User: How can a nanobody grip a mostly helical surface where oily side chains sit among lysines and glutamines? It has to cover the former while leaving the latter water or hydrogen-bond partners. The target is a transposase zinc-ribbon domain-containing protein from the Bacteroidota/Chlorobiota group.

Target: MADIKVDYEDLVLNLRKRFKDEETCLKFLADLKWKDGFVCKKCGHTNYCKGKTPYSRRCTRCKKEESATANTAFHRCKIPMIQAFEMALLVCKLPGYSSYQISKKMNIRQMTCYNFQKKVQLCMTDPEKEPVLAALSQI

Starting nanobody: QLQLVESGGGLVQAGGSMRLSCAASGSVFTNGEGWHRQAPGKQRELVAAIINGREFGDDSVKGRFTISRDNTKNTVYLQMNSLKVEDTAVYYCARYSSIVGERVYWGQGTQVTVSS

Computed backbone of the complex, before any changes:
Amino acid sequence: MADIKVDYEDLVLNLRKRFKDEETCLKFLADLKWKDGFVCKKCGHTNYCKGKTPYSRRCTRCKKEESATANTAFHRCKIPMIQAFEMALLVCKLPGYSSYQISKKMNIRQMTCYNFQKKVQLCMTDPEKEPVLAALSQI
Amino acid sequence: QLQLVESGGGLVQAGGSMRLSCAASGSVFTNGEGWHRQAPGKQRELVAAIINGREFGDDSVKGRFTISRDNTKNTVYLQMNSLKVEDTAVYYCARYSSIVGERVYWGQGTQVTVSS
């Protein structure tokens, strides 16, 4: 595992400078998702109001709600958002890490790391989900 | 810059086999490679991929399609066996990266037509 400690520490340092808490993570996802404006996925309407959860948006025509994490690798994620961002960066920028190595490095159960790593890898193949990973990887 | 060229498509009878090839030119490191397809009137869908040594694939082609790589030729293959009419589509080669400004590299596609 030569060089893993050095590269990992640099990633975490940069991540923690940018993302202080779950709210900053959700804001990042929301700003990216809707940077070109809101378009309702159900009916195509462009006006919205605040949804029930932080940084969610509700279509004013059909009332469909969309969270900041919807249609991303972070949807319904059971680990804290900052740790999820960290693991996603690890999977994308340090692909030599196994789920066991991630588990030991982050002190998260191996099966949780395995399932999330697989989810992130599959998102790389999805034209709607991959851009979020790319944007996160550029911080 | 990375350029991808698919070959090997064409017309084949149902039950037949075909191998698609995807040659890459250029020197860009990516996290993986794969094949997608788009049938008329449908969205492009993942067929098979290898990402950092882990295989992904659509259930409809399980056991019939195999993705492989020849590292010496920088070429990725899709071996398609027991072809069905519903496999008719344009097949696109892909290379995946979410590192540093590059997303997915696509080929121009090759038509596969399966006749009954």
């Amino acid at each position: 595992m030569a060089d893993i400690k050095v590269d990992y520490e640099d990633l975490v340092l940069n991540l923690r400078k940018r993302f202080k808490d779950e709210e900053t993570c959700l804001k990042f996802l929301a700003d990216l998702k809707w940077k070109d404006g809101f378009v309702c996925k159900k009916c195509g309407h462009t006006n919205y109001c605040k949804g029930k959860t932080p940084y969610s948006r509700r279509c004013t025509r059909c009332k469909k709600e969309e969270s900041a994490t919807a249609n991303t690798a972070f949807h319904r994620c059971k680990i804290p958002m900052i740790q999820a961002f960290e693991m996603a960066l690890l999977v994308c920028k340090l692909p030599g890490y196994s789920s066991y190595q991630i588990s030991k490095k982050m002190n998260i159960r191996q099966m949780t790391c395995y399932n999330f790593q697989k989810k992130v890898q599959l998102c790389m193949t999805d034209p709607e989900k991959e851009p979020v990973l790319a944007a996160l990887s550029q911080i | 810059q990375l350029q991808l060229v698919e070959s090997g498509g064409g017309l084949v009878q149902a039950g037949g086999s075909m191998r698609l090839s995807c040659a890459a030119s250029g020197s860009v490191f990516t996290n993986g490679e794969g094949w997608h397809r788009q049938a008329p009137g449908k969205q492009r869908e993942l067929v098979a991929a290898i990402i950092n040594g882990r295989e992904f694939g659509d259930d409809s082609v399980k056991g019939r399609f195999t993705i492989s790589r020849d590292n010496t030729k920088n070429t990725v293959y899709l071996q398609m066996n027991s072809l069905k009419v519903e496999d008719t589509a344009v097949y696109y080669c892909a290379r995946y990266s979410s590192i540093v400004g590059e997303r997915v590299y696509w080929g121009q596609g090759t038509q596969v037509t399966v006749s009954s």

Expert: At the start, the binder's CDR2 loop lies against target P95, Q117, K118, Q121 and L122. CDR1 meets target M124, the framework meets T125, and CDR3 reaches a region that includes C92, M124 and E130. Numbering is sequential along each chain, with no antibody scheme. All structures and binding effects here are computed by a model rather than measured.

User: What happens with F56T and S97W in the binder?

Expert: This candidate is predicted to bind far worse than the start. Binder F56 rests against target K118, Q121 and L122, while binder S97 only grazes target E130. The variant cannot be placed reliably, so its contacts are unknown. Losing the ring, adding a bulky tryptophan or both could be responsible.

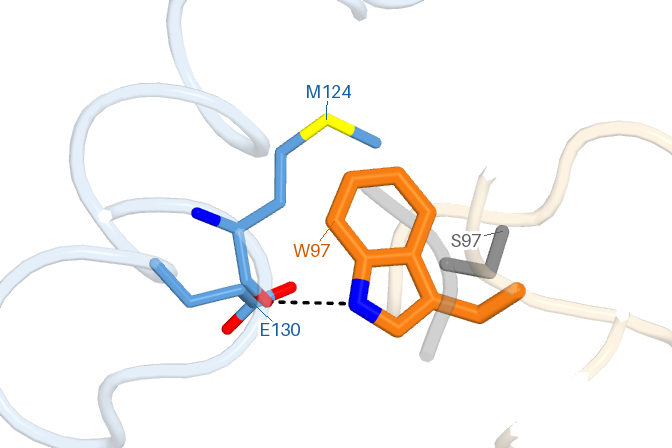
Binder S97W near target M124 and E130, with the old side chain gray, the new one orange and target residues blue. Throughout, dashed lines are the polar contacts of just the one model drawn; some don't hold up in repeat predictions, and the text doesn't count them.

User: And R54Y with R103N?

Expert: The pair comes out behind the start in the prediction. Binder R54 hydrogen-bonds to target Q117 and Q121 and leans on K118, while binder R103 lies against target E130 and P131. Either set of contacts may suffer, but no dependable pose shows which.

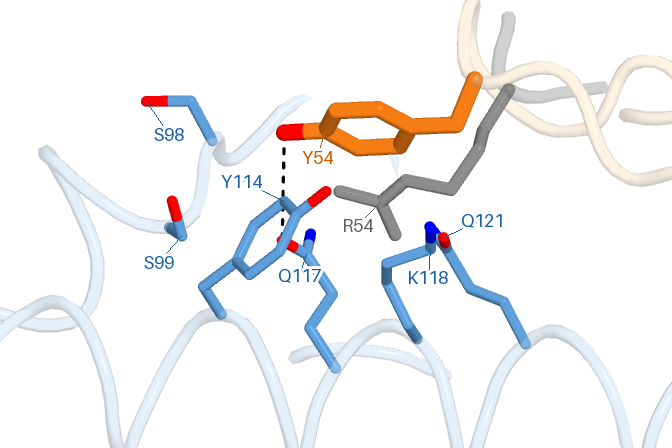
Binder R54Y near target Y114, Q117, K118 and Q121.

User: What about E102L?

Expert: It is predicted to weaken binding relative to the start. Binder E102, in CDR3, just brushes target E130. Removing one of two neighboring negative charges might seem helpful, so this contact does not explain the result, and the leucine's placement is uncertain.

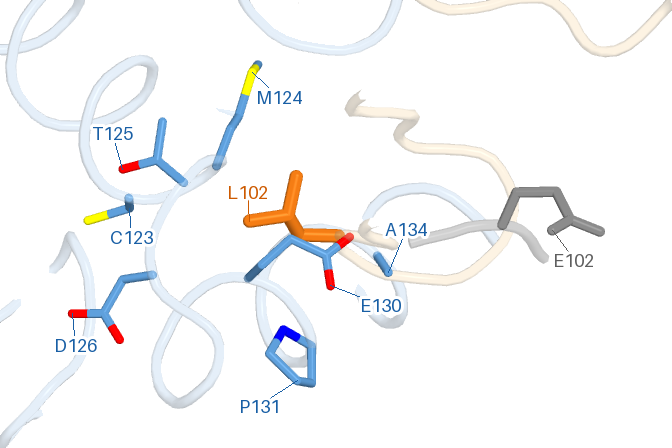
Binder E102L overlaid on the earlier pose, near target M124, E130 and A134.

User: How do N52L and R54G fare?

Expert: They leave the nanobody much less likely to bind, by the model. Binder N52 touches target P95, and R54 bonds to the target's two glutamines. Neither new side chain can hydrogen-bond, and glycine may loosen CDR2, though there is no trustworthy structure to confirm this.

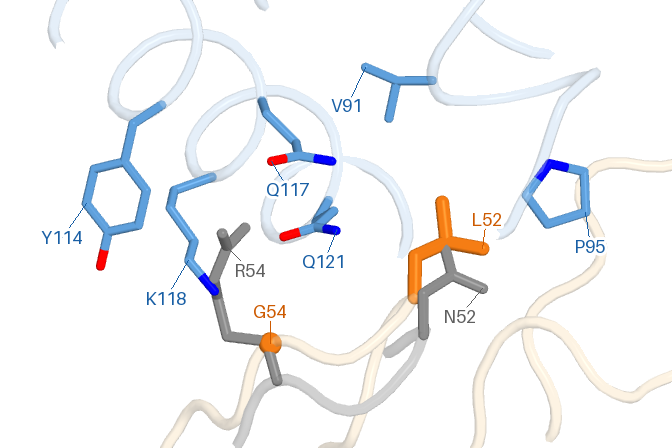
Binder N52L and R54G near target P95, Q117, K118 and Q121.

User: What about R54S with Y96L?

Expert: This candidate falls far behind the start in the prediction, with no settled pose. Serine may be too short to reach the target glutamines, and leucine removes the CDR3 ring that covers target M124 and T125. The two effects cannot be separated.

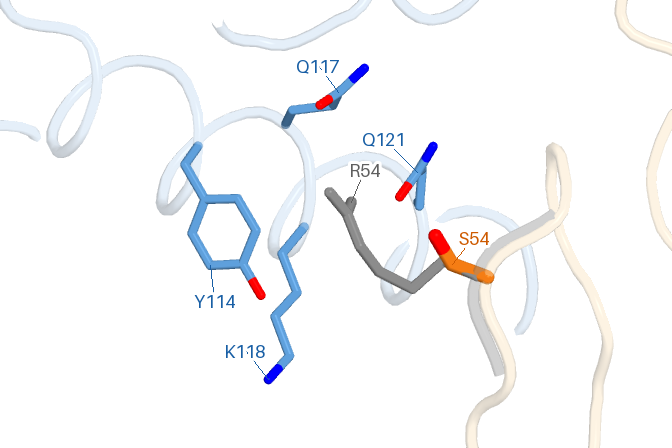
Binder R54S overlaid on the earlier pose, near target Q117, K118 and Q121.

User: And A49Y with F56L?

Expert: Together they are predicted to be strongly deleterious. Binder A49, in CDR2, only skims target T125, and there may be no room for tyrosine. Leucine keeps position 56 oily but lacks phenylalanine's flat face. Both are inferences from the starting structure, as the new arrangement is unclear.

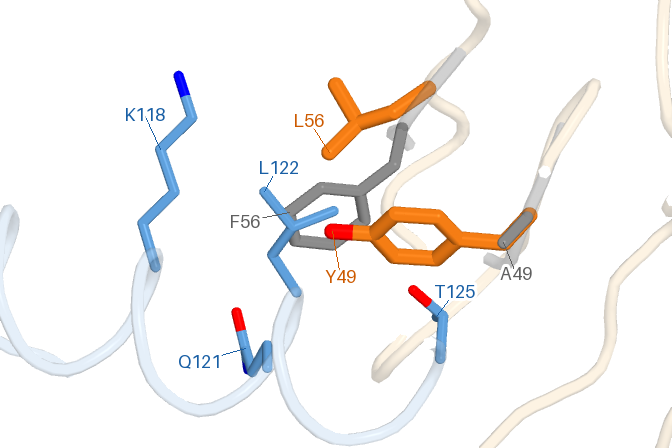
Binder A49Y and F56L overlaid on the earlier pose, near target K118, Q121, L122 and T125.

User: What do F56H and E102Y do?

Expert: They are predicted to weaken binding greatly, and the model cannot place the variant with confidence. Histidine offers a smaller, more polar ring, which may suit target L122 and the hydrocarbon stem of K118 poorly. The added bulk near target E130 could also contribute.

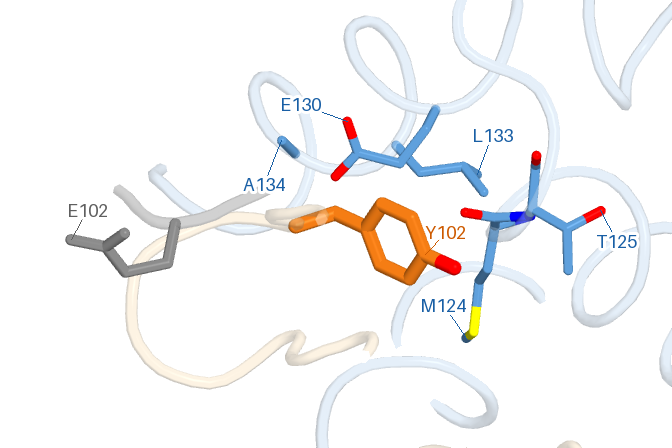
Binder E102Y overlaid on the earlier pose, near target M124, E130 and L133.

User: How about G101L?

Expert: It is predicted to bind far worse than the start. Binder G101 hardly meets target Q138, so lost contact explains little, and no reliable new pose emerges. CDR3 may need glycine's small size or backbone freedom here.

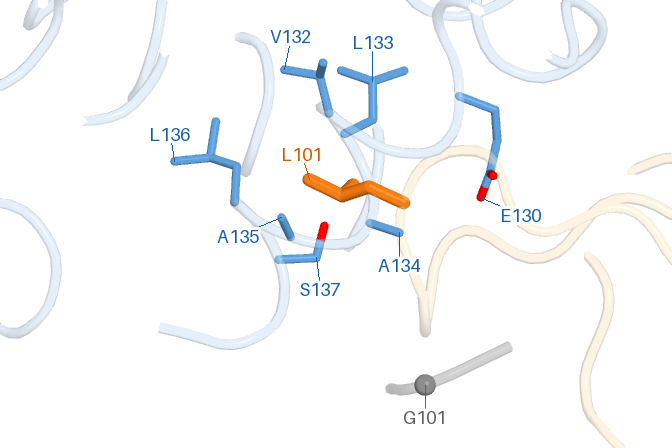
Binder G101L overlaid on the earlier pose, near target L133, A134 and S137.

User: And Y96H?

Expert: This replacement comes out far behind in the prediction. Binder Y96 lies on target M124 and T125. Where histidine would sit is uncertain, but its smaller, more polar ring probably covers that patch less well.

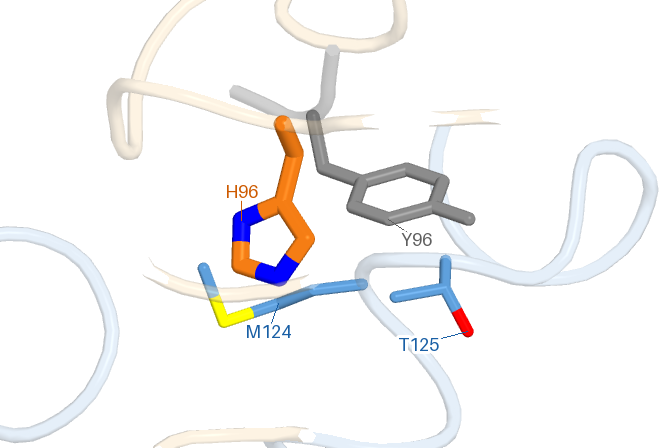
Binder Y96H beside target M124 and T125.

User: What about I99L with R103K?

Expert: The pair is predicted to bind worse than the start. Binder I99 lightly touches target C92 and K93, and binder R103 rests on target E130 and P131. Oiliness and charge are preserved, which suggests that shape matters at one or both positions, although the new contacts are unresolved.

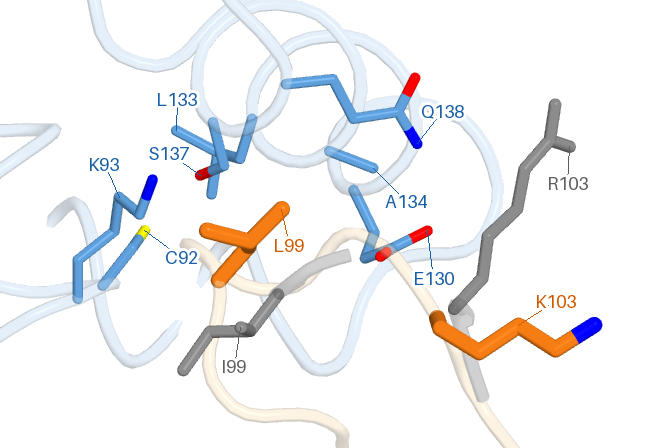
Binder I99L and R103K overlaid on the earlier pose, near target C92, K93, E130 and P131.

User: How does R103Y fare?

Expert: By the model, this candidate is much less likely to bind, and it has no clear pose. Tyrosine removes a positive charge beside target E130 and puts a rigid ring in place of a flexible chain. Either change could disturb the fit.

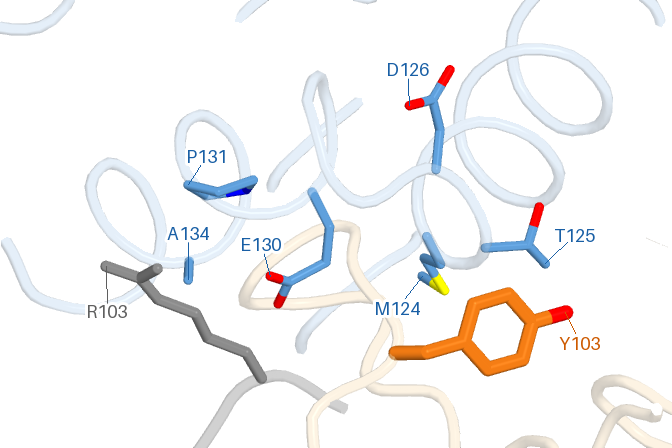
Binder R103Y overlaid on the earlier pose, near target D126, E130 and P131.

User: And N31D with V104M?

Expert: They are predicted to be deleterious. Binder N31, in CDR1, sits against target M124, while binder V104 grazes target M124 and E130. A charge beside methionine or a longer chain in CDR3 might be unwelcome, but the variant's placement is too doubtful to tell.

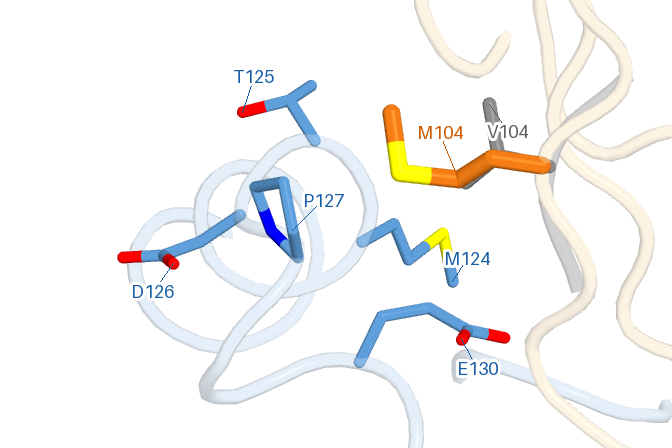
Binder V104M overlaid on the earlier pose, near target M124, P127 and E130.

User: What does Y96S do?

Expert: It is predicted to weaken binding sharply, leaving no dependable pose. Serine keeps a hydroxyl but discards the ring that lies on target M124 and T125. Taken with the histidine and leucine candidates, this suggests that the position needs a large aromatic side chain.

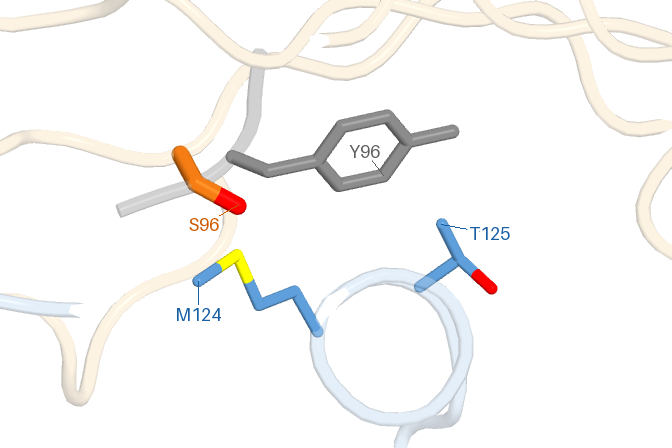
Binder Y96S overlaid on the earlier pose, beside target M124 and T125.

User: What about R54N?

Expert: It is predicted to bind far better than the start and becomes the best design so far. Asparagine keeps the contact with target K118 and the hydrogen bond to Q121, while giving up the bond to Q117. Nearby, the backbone of binder I51 gains a hydrogen bond to target Q121, and binder N52 gains one to the backbone of target P95.

A short, neutral amide plausibly lets CDR2 settle without putting a positive charge beside the lysine. Tyrosine, glycine and serine also remove the charge, but they lack the amide, and each comes with a second replacement.

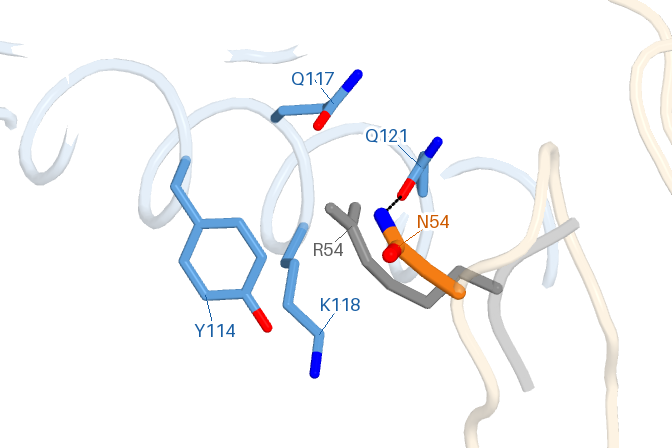
Binder R54N near target Y114, Q117, K118 and Q121.

User: With N54 in place, what does F56Y do?

Expert: It comes out far behind the best design so far in the prediction. The ring against target K118, Q121 and L122 gains only a hydroxyl, yet the binder can no longer be placed confidently. That group may lack room or a hydrogen-bond partner. F56 stays.

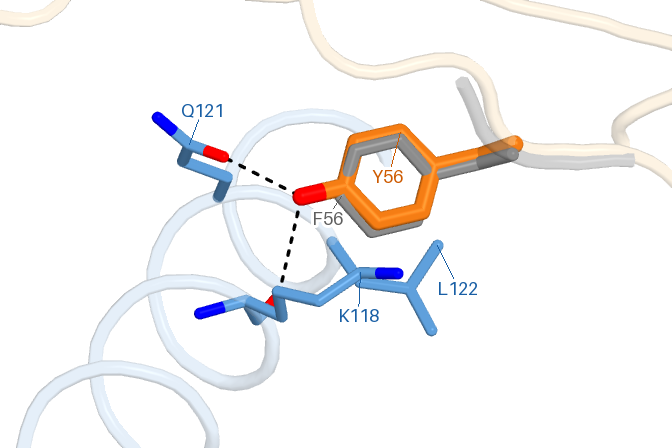
Binder F56Y beside target K118, Q121 and L122.

User: And E102L on the N54 design?

Expert: Here it is predicted to strengthen binding, and it is carried forward. Where glutamate only brushes target E130, leucine nestles against M124, P127, L133, A134 and S137, a largely nonpolar patch, and its backbone hydrogen-bonds to S137. Binder S98 gains contact with target M124 as binder Y96 loses it. Binder V104 reaches target P127, and the backbone of binder I99 bonds to target K93.

The same replacement is predicted to be deleterious with R54, so its value depends on position 54, perhaps because CDR2 determines how CDR3 approaches the patch.

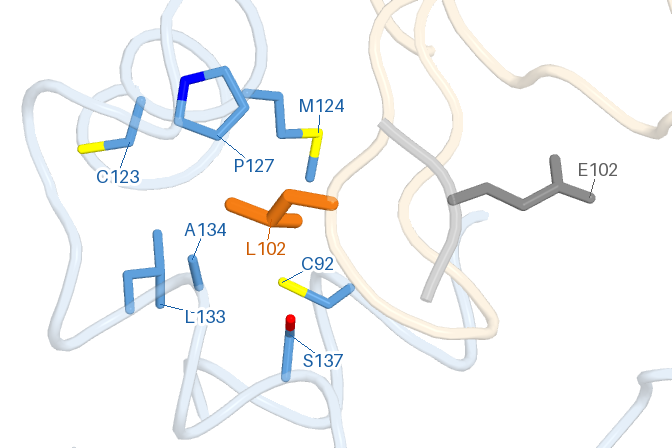
Binder E102L, with the old binder overlaid on the new pose, near target M124, P127, L133, A134 and S137.

User: What happens on adding N31I?

Expert: The candidate is predicted to bind worse than the best design so far, so N31 stays. In that design binder N31 rests on target P95. Isoleucine keeps this contact and adds M124, and binder L102 picks up target E130. However, binder S98 loses target C92 and M124, and binder I99 loses its backbone bond to target K93. The local gain seems to come at CDR3's expense.

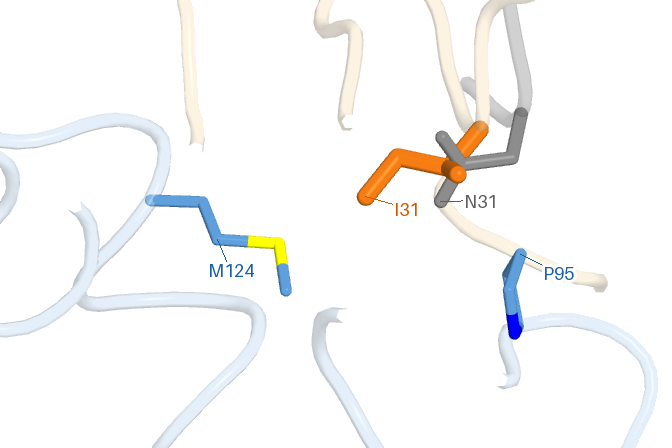
Binder N31I beside target P95 and M124.

User: What about V100N with L102P?

Expert: The pair is predicted to be beneficial relative to the best design so far, and both replacements are kept. Binder V100 grazes target I4 and K93, whereas asparagine grazes only K93. Proline holds on to target P127, L133 and A134 but gives up M124 and S137, including the backbone bond. Binder V104 gains target T125, and binder I51 loses target M124.

These contacts do not readily explain the gain. Proline may stiffen the loop, and asparagine may suit an exposed position, but neither can be credited alone.

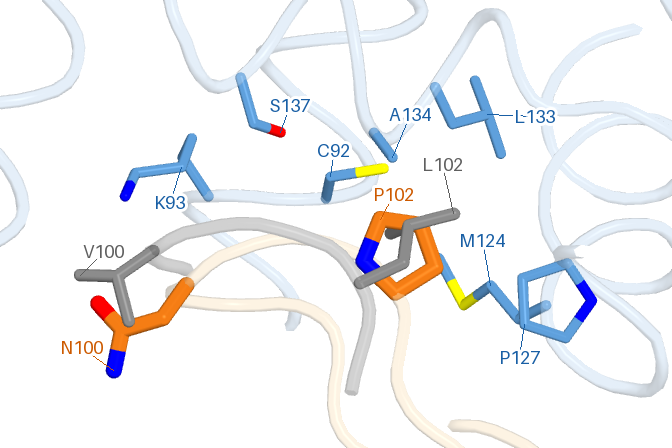
Binder V100N and L102P near target K93, P127, L133 and A134.

User: Which design is best overall?

Expert: It is the one carrying R54N, V100N and E102P relative to the start. It is predicted to bind far better than the starting nanobody, with a confidently modelled interface.

Its sequence: QLQLVESGGGLVQAGGSMRLSCAASGSVFTNGEGWHRQAPGKQRELVAAIINGNEFGDDSVKGRFTISRDNTKNTVYLQMNSLKVEDTAVYYCARYSSINGPRVYWGQGTQVTVSS

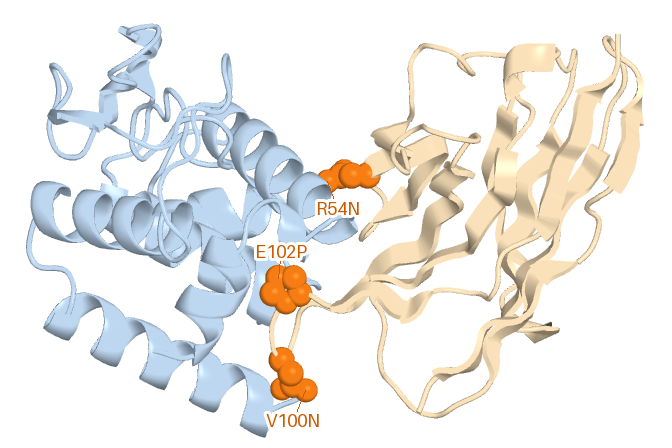
The whole final complex, with the target pale blue, the binder pale orange and the side chains that differ from the start as orange spheres.

User: What does this target want from a binder?

Expert: In CDR2, the predictions favor a small neutral amide at binder position 54, which in the final model hydrogen-bonds to both target Q117 and Q121. They also favor phenylalanine at 56 against target K118, Q121 and L122. Binder N31 and N52 meet target P95, while binder Y96 joins framework H36 and L46 around target T125.

In CDR3, binder S98 and I99 hydrogen-bond to target C92 and K93. Once N54 is present, the predictions favor a nonpolar residue at binder 102 against target P127, L133 and A134, with proline alongside N100 ranking highest.

They disfavor shrinking binder Y96, adding a hydroxyl to F56, or putting leucine at 101, tyrosine at 103 or isoleucine at 31. They also suggest judging each replacement in context, because a new contact can cost others, and a change in one loop can reverse the modelled effect of a change in another.